Researcher: The chemical problem here is a mixed surface. The target offers greasy and aromatic patches, hydroxyl groups, acidic side chains and exposed backbone close together, so a binder has to satisfy polar groups without giving up nonpolar packing. The target is an ATP-grasp domain-containing protein from Hyphomicrobiales, and the binder is a 65-residue minibinder.
Target sequence: MAQSDFVRYSGGMTQDQDIPNNVKRAVEKVLRDRLGPAGFSGADIRADRDVDGDPILLVDVNYNFVDRPISSKITFGLPTEVRKALISLGESRFPQIRHHFNEQQKIAS
Starting binder sequence: MSARTLLLRFYEQELESAEAFIKYLEAQLKHAEKYSPEAVAEVQDDLKDTKIFYDFYYEEAKKLQ

Computed backbone of the complex, before any changes:
């Protein structure tokens, strides 16, 4: 499913330009490499602020259904790996990652 | 930002991820209950492990405050 359907005109175009394409690609690569076995299907990445007003990258991760067990450690250390990739590109915003796991029933076997 | 503050942000992320996975596992438990006692035990083991991870990060975050 295309995840840019909500992209629309913005007055300054600044929201889309606030996240360089190479930054988006780097985050997506880390997520796909790590979360592929869990059914990673894509991420929506946007600029936002946390509760203290500090700038963040809000990363909403979406998943396809998989019919195999997902390791309880699949997300362990993931924020660290994402931030390392961001720092290497000069991106200092903290990645706040939200997982939208697919809750459909596993096929019994 | 300080190393302490950065570490707290990472622990908060691990806690949020564990909460999301617990919700996923609770949904899987409802499915397993319709299936077999063995399936229930498997999901309960995963829930136990995930809650242990949650408690670990929760306590580590408290030490930094």
């Amino acid at each position: 499913m295309a995840q840019s359907d909500f992209v629309r005109y913005s007055g300054g175009m600044t929201q889309d330009q606030d996240i360089p394409n190479n930054v988006k690609r780097a985050v997506e690569k880390v997520l796909r490499d790590r979360l592929g076995p869990a059914g990673f299907s894509g991420a929506d990445i946007r600029a936002d602020r946390d509760v203290d007003g500090d700038p963040i990258l809000l990363v909403d991760v979406n998943y396809n259904f998989v019919d195999r067990p997902i390791s309880s450690k699949i997300t362990f250390g993931l924020p660290t790996e994402v931030r390392k990739a961001l720092i290497s590109l000069g991106e200092s915003r903290f990645p706040q990652i939200r997982h939208h796991f697919n809750e459909q029933q596993k096929i019994a076997s | 930002m300080s190393a302490r503050t950065l570490l707290l942000r990472f622990y908060e992320q691990e806690l949020e991820s564990a909460e999301a996975f617990i919700k996923y596992l609770e949904a899987q438990l409802k499915h397993a209950e319709k299936y077999s006692p063995e399936a229930v035990a498997e999901v309960q083991d995963d829930l136990k492990d995930t809650k242990i991870f949650y408690d670990f990060y929760y306590e580590e975050a408290k030490k930094l405050q």

Modeller: Every gain, loss or lack of change described here is a computed estimate, and the structures are modelled too; nothing is measured. The starting binder lays its first helix along the site. Phe10 sits against the target's Pro79, Thr80, Arg83 and Phe94, while Phe21 and Tyr24 cover Ile70 and Phe101. The starting binder is the first working design.

Researcher: Take Arg9Met + Tyr35Phe + Tyr57Met. On the first helix, Arg9 forms a salt bridge with the target's Asp50 and lies against Phe94. Tyr35, in the loop, rests on Ala108, and Tyr57, on the second helix, only grazes Phe76. How does the trio fare?

Modeller: It ranks far worse, so the working design stays unchanged. Met9 keeps Phe94 but has no charge to pair with Asp50, which is a likely part of the loss. Phe35 hardly meets Ala108, and Met57 finds no steady partner. The three changes can't be separated here.

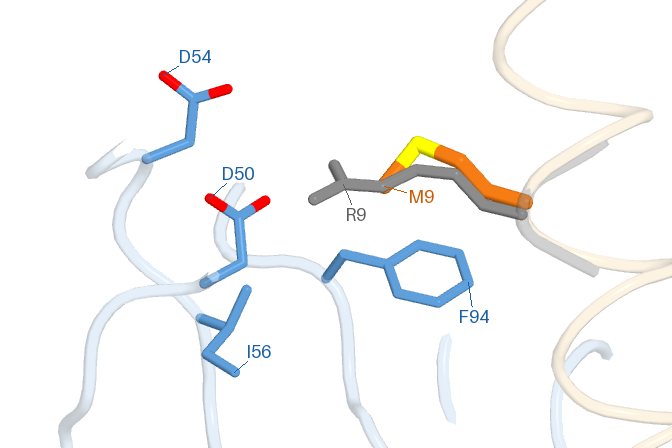
Close-up of Arg9Met near the target's Asp50, Asp54, Ile56 and Phe94, with the old side chain in gray, the new one in orange and the target's residues in blue. Only one of the repeated predictions is pictured each time, with dashes for its possible hydrogen bonds; the discussion ignores those that don't recur across predictions.

Researcher: What about Ser17Arg + Phe21Trp + Tyr24Leu, all on the first helix? Ser17 hydrogen-bonds to the target's His99. Phe21 packs against Ile70, Ser72 and Phe101, and Tyr24 against Ile70, Phe101, Asn102 and Glu103.

Modeller: The predicted effect is strongly negative, and none of the three is kept. Arg17 hydrogen-bonds to the target's Thr75, and Trp21 touches more residues than Phe21 did, but Leu24 is left with Phe101 and Gln105. The binder also shifts, and Phe10 loses Pro79 and Thr80. Perhaps the larger Trp21 forces that movement, though the trial doesn't isolate it.

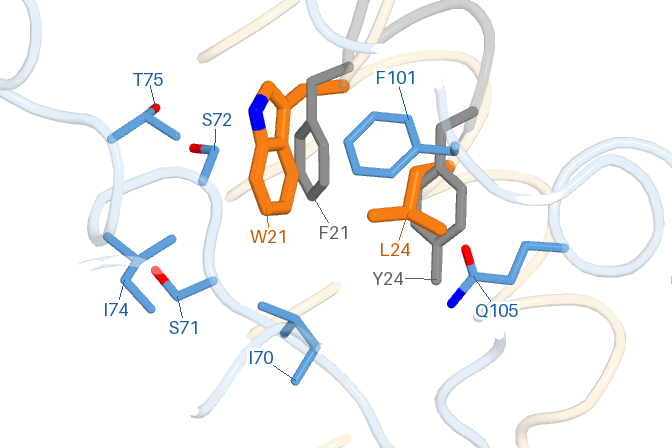
Close-up of Phe21Trp and Tyr24Leu beside the target's Ile70, Ser71, Ser72, Ile74, Thr75, Phe101 and Gln105.

Researcher: Consider position 21 by itself, with Phe21Asp. The ring being removed is the one on Ile70, Ser72 and Phe101.

Modeller: That trial ranks far worse, and Phe21 remains. The model no longer settles on a reliable placement for the binder, so there are no new contacts to read. A likely reason is that a negative charge is a poor substitute for a nonpolar ring beside Ile70 and Phe101.

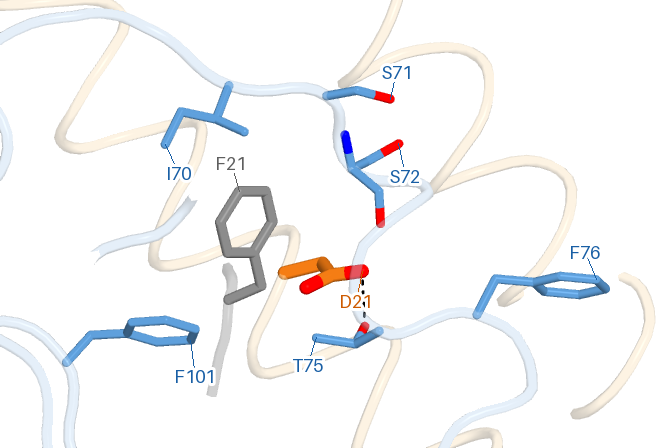
Close-up of Phe21Asp with the target's Ile70, Ser71, Ser72, Thr75, Phe76 and Phe101.

Researcher: Now Gln13Pro + Glu14Gln + Lys23Glu, again on the first helix. What do the old residues do?

Modeller: Gln13 packs on the target's Pro79, Phe94 and Gln96 and hydrogen-bonds to the backbone of Ile97. Glu14 hydrogen-bonds to the backbone of Gly77, and Lys23 just grazes Glu103. With all three replaced, the design ranks far worse and is set aside. Its placement on the target becomes uncertain. Proline tends to disrupt a helix, which may matter here, but the trial can't assign the blame.

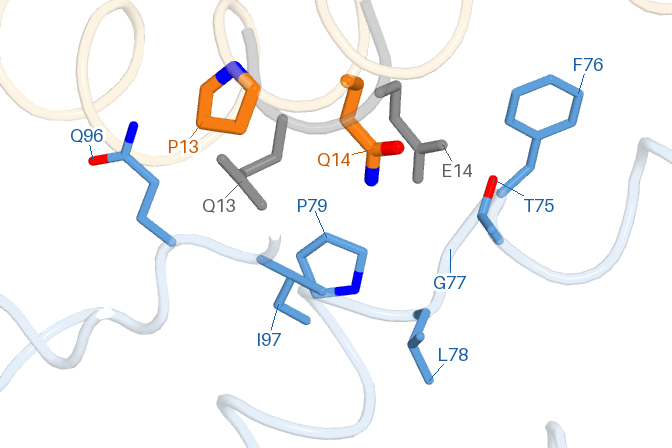
Close-up of Gln13Pro and Glu14Gln near the target's Thr75, Phe76, Gly77, Leu78, Pro79, Gln96 and Ile97.

Researcher: Does Glu14Tyr do any better or worse alone? It removes the side chain that reaches the backbone of the target's Gly77.

Modeller: Far worse, by the predicted ranking, so Glu14 stays. Tyr14 packs against Pro79, and the hydrogen bond to Gly77 is gone. The inference is that the new packing doesn't repay the lost polar contact.

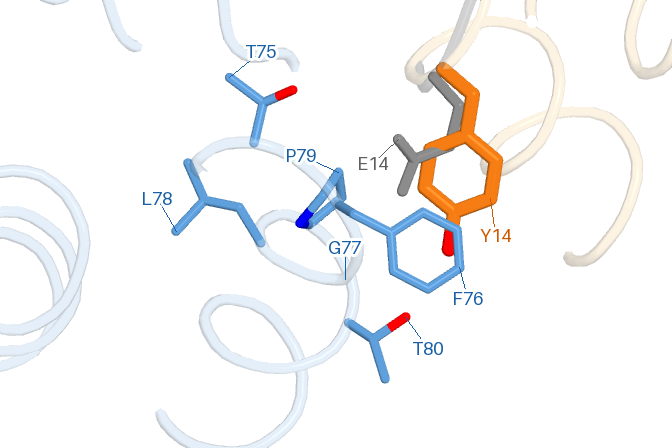
Close-up of Glu14Tyr by the target's Thr75, Phe76, Gly77, Leu78, Pro79 and Thr80.

Researcher: Back to position 21 with Phe21His, which keeps an aromatic ring but makes it polar. The old ring still packs on Ile70, Ser72 and Phe101.

Modeller: This trial ranks worse, though not drastically, and the working design keeps Phe21. His21 actually gains partners: it hydrogen-bonds to the backbone of the target's Ile70 and Ser71 and packs on Ile70, Ser71, Ser72, Thr75 and Phe101. Meanwhile Ser17 loses its hydrogen bond to His99. The polar ring may simply cost more to bury than its new contacts return.

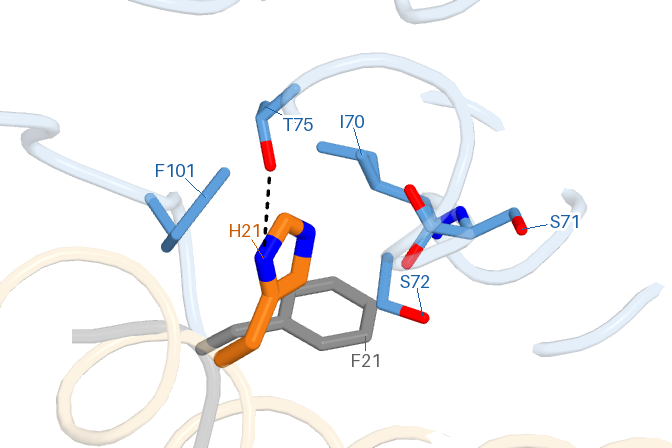
Close-up of Phe21His and the target's Ile70, Ser71, Ser72, Thr75 and Phe101.

Researcher: And Glu14Val? Here the group bonded to the backbone of Gly77 gives way to a short, nonpolar side chain.

Modeller: The predicted effect is negative, and large. Glu14 is retained. No dependable placement emerges, so the new contacts are unknown. Valine's side chain can't form a hydrogen bond, which is a plausible source of the loss.

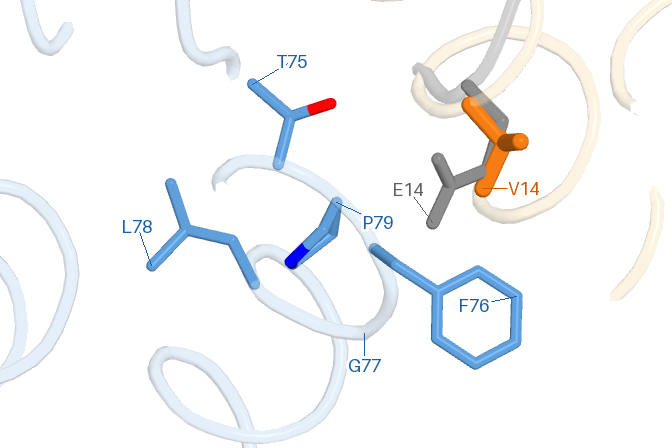
Close-up of Glu14Val near the target's Thr75, Phe76, Gly77, Leu78 and Pro79.

Researcher: Tyr24Leu appeared earlier in a group. What happens when it is the only replacement? Tyr24 covers Ile70, Phe101, Asn102 and Glu103 on the target.

Modeller: Alone, it ranks worse, and Tyr24 stays in the working design. Leu24 packs on Ile70, Phe101 and Gln105, missing Asn102 and Glu103. The binder shifts, and Ala20 and Ala27 lose their contacts with Phe101 and Glu103. Leucine's smaller, nonaromatic side chain probably covers this patch less well.

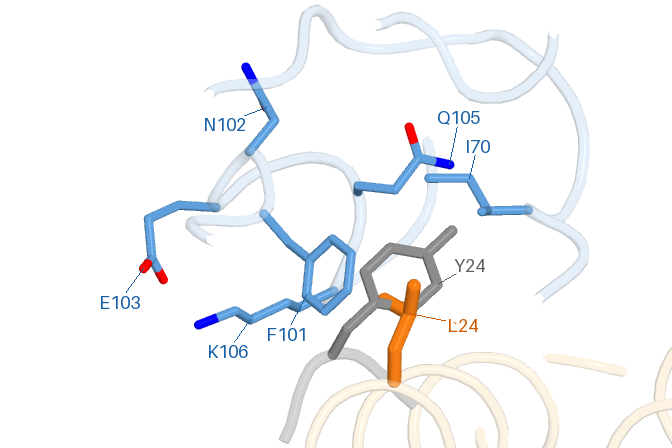
Close-up of Tyr24Leu with the target's Ile70, Phe101, Asn102, Glu103, Gln105 and Lys106.

Researcher: Near the start of the first helix, Leu6 packs on the target's Arg83 and Phe94. How does Leu6Trp rank?

Modeller: Far worse, and it isn't carried forward. The predicted placement loses its certainty, so no contacts can be assigned to Trp6. Tryptophan is much larger than leucine and may not fit the space beside Arg83 and Phe94.

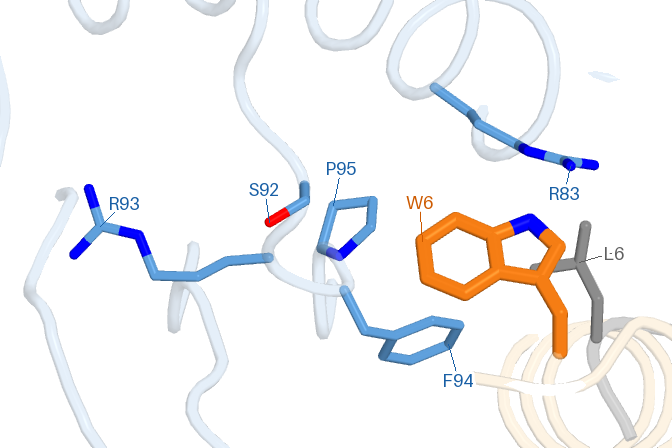
Close-up of Leu6Trp near the target's Arg83, Ser92, Arg93, Phe94 and Pro95.

Researcher: What does Phe21Met do? It gives up the ring on Ile70, Ser72 and Phe101 but stays nonpolar.

Modeller: The predicted effect is neutral: the trial ranks level with the working design, which keeps Phe21. Met21 still packs on Ser72 and Phe101 but loses Ile70. Its nonpolar character probably preserves enough of the packing.

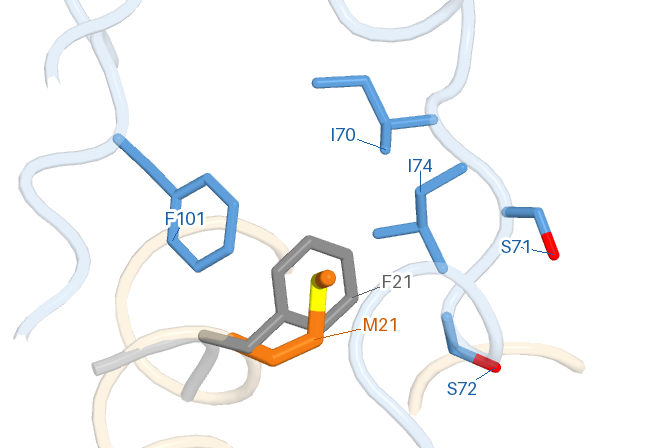
Close-up of Phe21Met beside the target's Ile70, Ser71, Ser72, Ile74 and Phe101.

Researcher: Leu25, on the first helix, has no steady target contact. What follows from Leu25Tyr?

Modeller: This one ranks better, so Tyr25 enters the working design. It packs on the target's Ile70 and Ser72 and hydrogen-bonds to the backbone of both. The binder shifts, at the price of Leu6's contact with Arg83 and Phe10's with Pro79. The likely benefit is a side chain that offers both an aromatic ring and a hydroxyl where leucine did little.

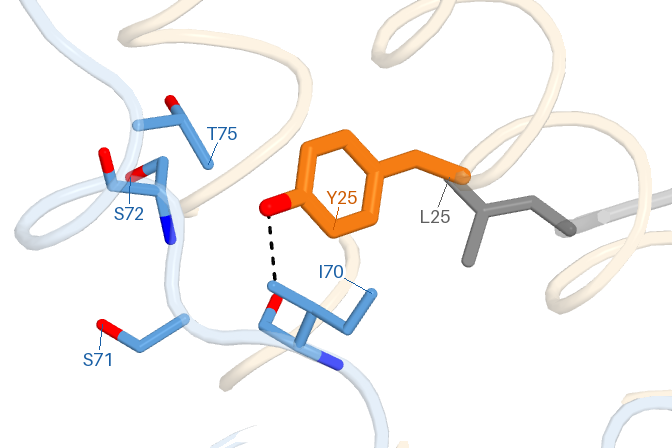
Close-up of Leu25Tyr with the target's Ile70, Ser71, Ser72 and Thr75.

Researcher: With Tyr25 in place, what about Tyr35Phe alone? Tyr35 now only skims the target's Ala108.

Modeller: It ranks about the same, and the working design keeps Tyr35. Phe35 has no steady contact with the target. The replacement removes just a hydroxyl from a residue that was hardly engaged, which fits a neutral result.

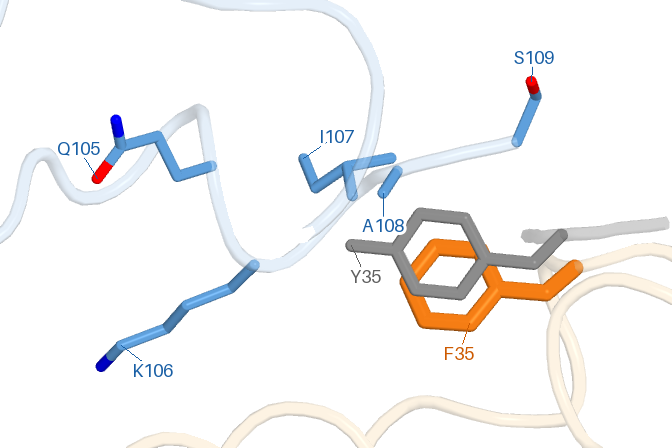
Close-up of Tyr35Phe near the target's Gln105, Lys106, Ile107, Ala108 and Ser109.

Researcher: Then Phe21Leu + Ala39Gln + Asp46Glu. In the working design, Phe21 packs on Ile70, Thr75, His99 and Phe101. On the second helix, Ala39 touches nothing steadily, while Asp46 packs on Ser71 and Ser72 and hydrogen-bonds to Ser72, including its backbone.

Modeller: The predicted effect is positive, and all three join Tyr25 in the working design. Leu21 packs on Ser72 and Phe101, Gln39 reaches Pro69, and Glu46 keeps every contact Asp46 had. Phe10 also regains Pro79. Gln39's added reach may help, but the gain belongs to the group.

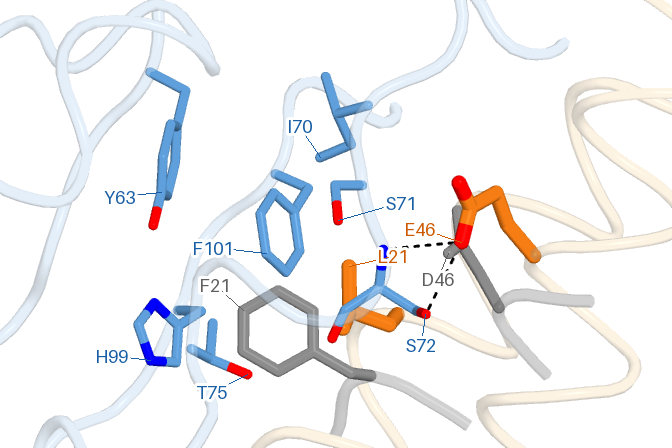
Close-up of Phe21Leu and Asp46Glu near the target's Tyr63, Ile70, Ser71, Ser72, Thr75, His99 and Phe101.

Researcher: Next, Arg9Lys + Ser17Arg + Phe53Arg. Arg9 now bridges both Asp50 and Asp54 and packs on Phe94. Ser17 packs on Thr75 and hydrogen-bonds to His99. Phe53, on the second helix, barely meets Ser72.

Modeller: The set ranks better, and all three replacements are carried forward. Lys9 preserves both salt bridges and the Phe94 contact. Arg17 hydrogen-bonds to Thr75 and the backbone of Ser72, and packs on Thr75, Phe76 and His99. Arg53 makes only slight contact with Phe76. The longer, polar Arg17 plausibly contributes, but the trial doesn't prove it.

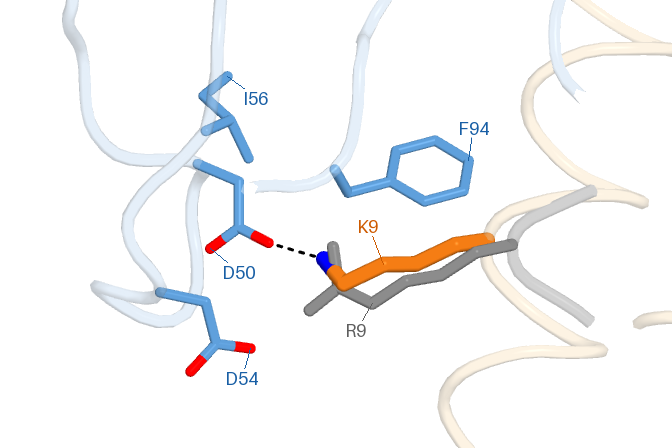
Close-up of Arg9Lys with the target's Asp50, Asp54, Ile56 and Phe94.

Researcher: That invites a look at position 17 alone: Arg17Tyr, replacing the side chain bonded to Thr75 and the backbone of Ser72.

Modeller: It ranks far worse, and Arg17 stays. Tyr17 still packs on the target's Thr75 and His99, but both hydrogen bonds and the Phe76 contact disappear. Tyr24 also loses its hydrogen bond to the backbone of Ile70. The loss of Arg17's polar contacts is the likeliest reason.

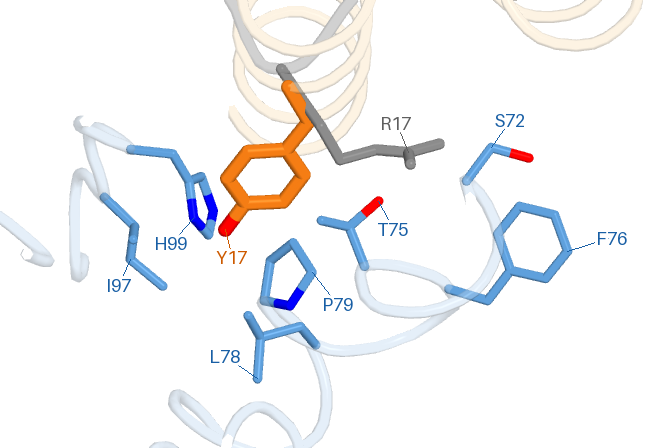
Close-up of Arg17Tyr near the target's Ser72, Thr75, Phe76, Leu78, Pro79, Ile97 and His99.

Researcher: And Gln39His, on the second helix, where Gln39 packs on the target's Pro69?

Modeller: The predicted effect is strongly negative, so Gln39 is kept. His39 still packs on Pro69. Farther away, Leu6 loses Arg83, and Phe10 loses Pro79 and Thr80. The local contacts don't explain so large a drop.

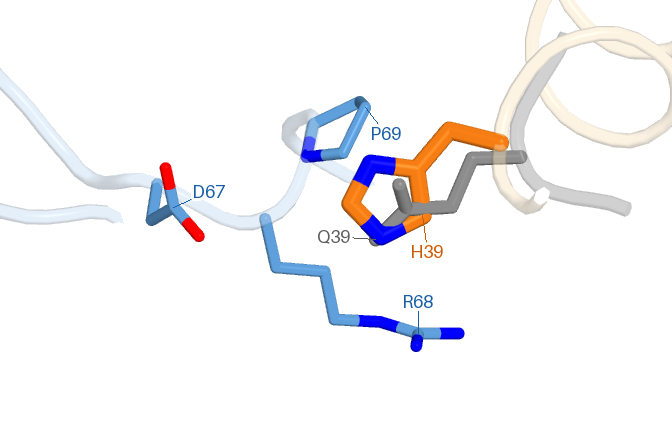
Close-up of Gln39His with the target's Asp67, Arg68 and Pro69.

Researcher: Which design stands as the overall best, and what does it contain?

Modeller: It is the working design with Arg9Lys, Ser17Arg, Phe21Leu, Leu25Tyr, Ala39Gln, Asp46Glu and Phe53Arg. It ranks far better than the starting binder, with a confidently predicted interface.
Overall best binder sequence: MSARTLLLKFYEQELERAEALIKYYEAQLKHAEKYSPEQVAEVQDELKDTKIRYDFYYEEAKKLQ

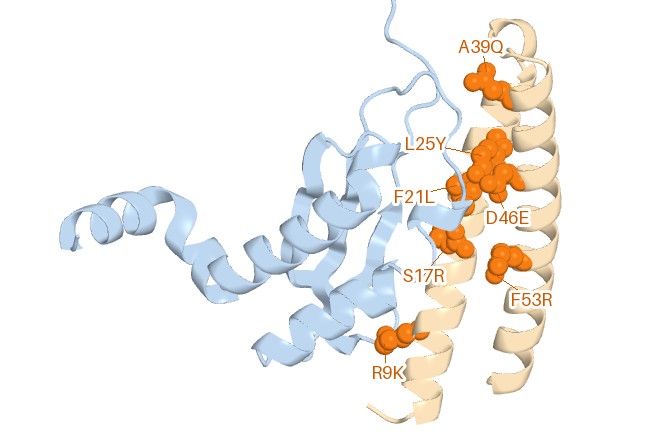
The whole complex, with the target in pale blue, the binder in pale orange and the side chains that differ from the start as orange spheres.

Researcher: So what does this target want from a binder?

Modeller: The predictions favor a first helix that mixes nonpolar packing with well-placed polar groups. Position 25 gives the clearest gain: tyrosine ranks better than leucine and engages Ile70 and Ser72. Tyrosine is also preferred over leucine at 24, covering Ile70 through Glu103.

At 21, keep the side chain nonpolar and moderate in size. Methionine matches phenylalanine, and leucine appears in a better-ranked group; histidine ranks worse and aspartate far worse. Tryptophan is doubtful, having been tried only in company. At 6, leucine against Arg83 and Phe94 is favored over tryptophan.

Position 9 appears to want a positive charge for Asp50 and Asp54. Lysine and arginine both supply it, though neither lysine's benefit nor methionine's harm is isolated. Arginine at 17 is clearly favored over tyrosine, but its advantage over serine is less certain, because that exchange occurs only in groups, one ranking better and one far worse.

Retain glutamate at 14, since tyrosine and valine each rank far worse. Its hydrogen bond can't be the whole story, however, as the best design no longer shows it.

On the second helix, glutamine at 39 is preferred to histidine, for reasons the contacts leave open. An acidic residue at 46 can hydrogen-bond to Ser72, and Glu42 pairs with Arg68, though neither has been tested alone. Position 35 looks tolerant of losing its hydroxyl. Above all, avoid judging a replacement by how many contacts it makes: His21 gains several and still ranks worse.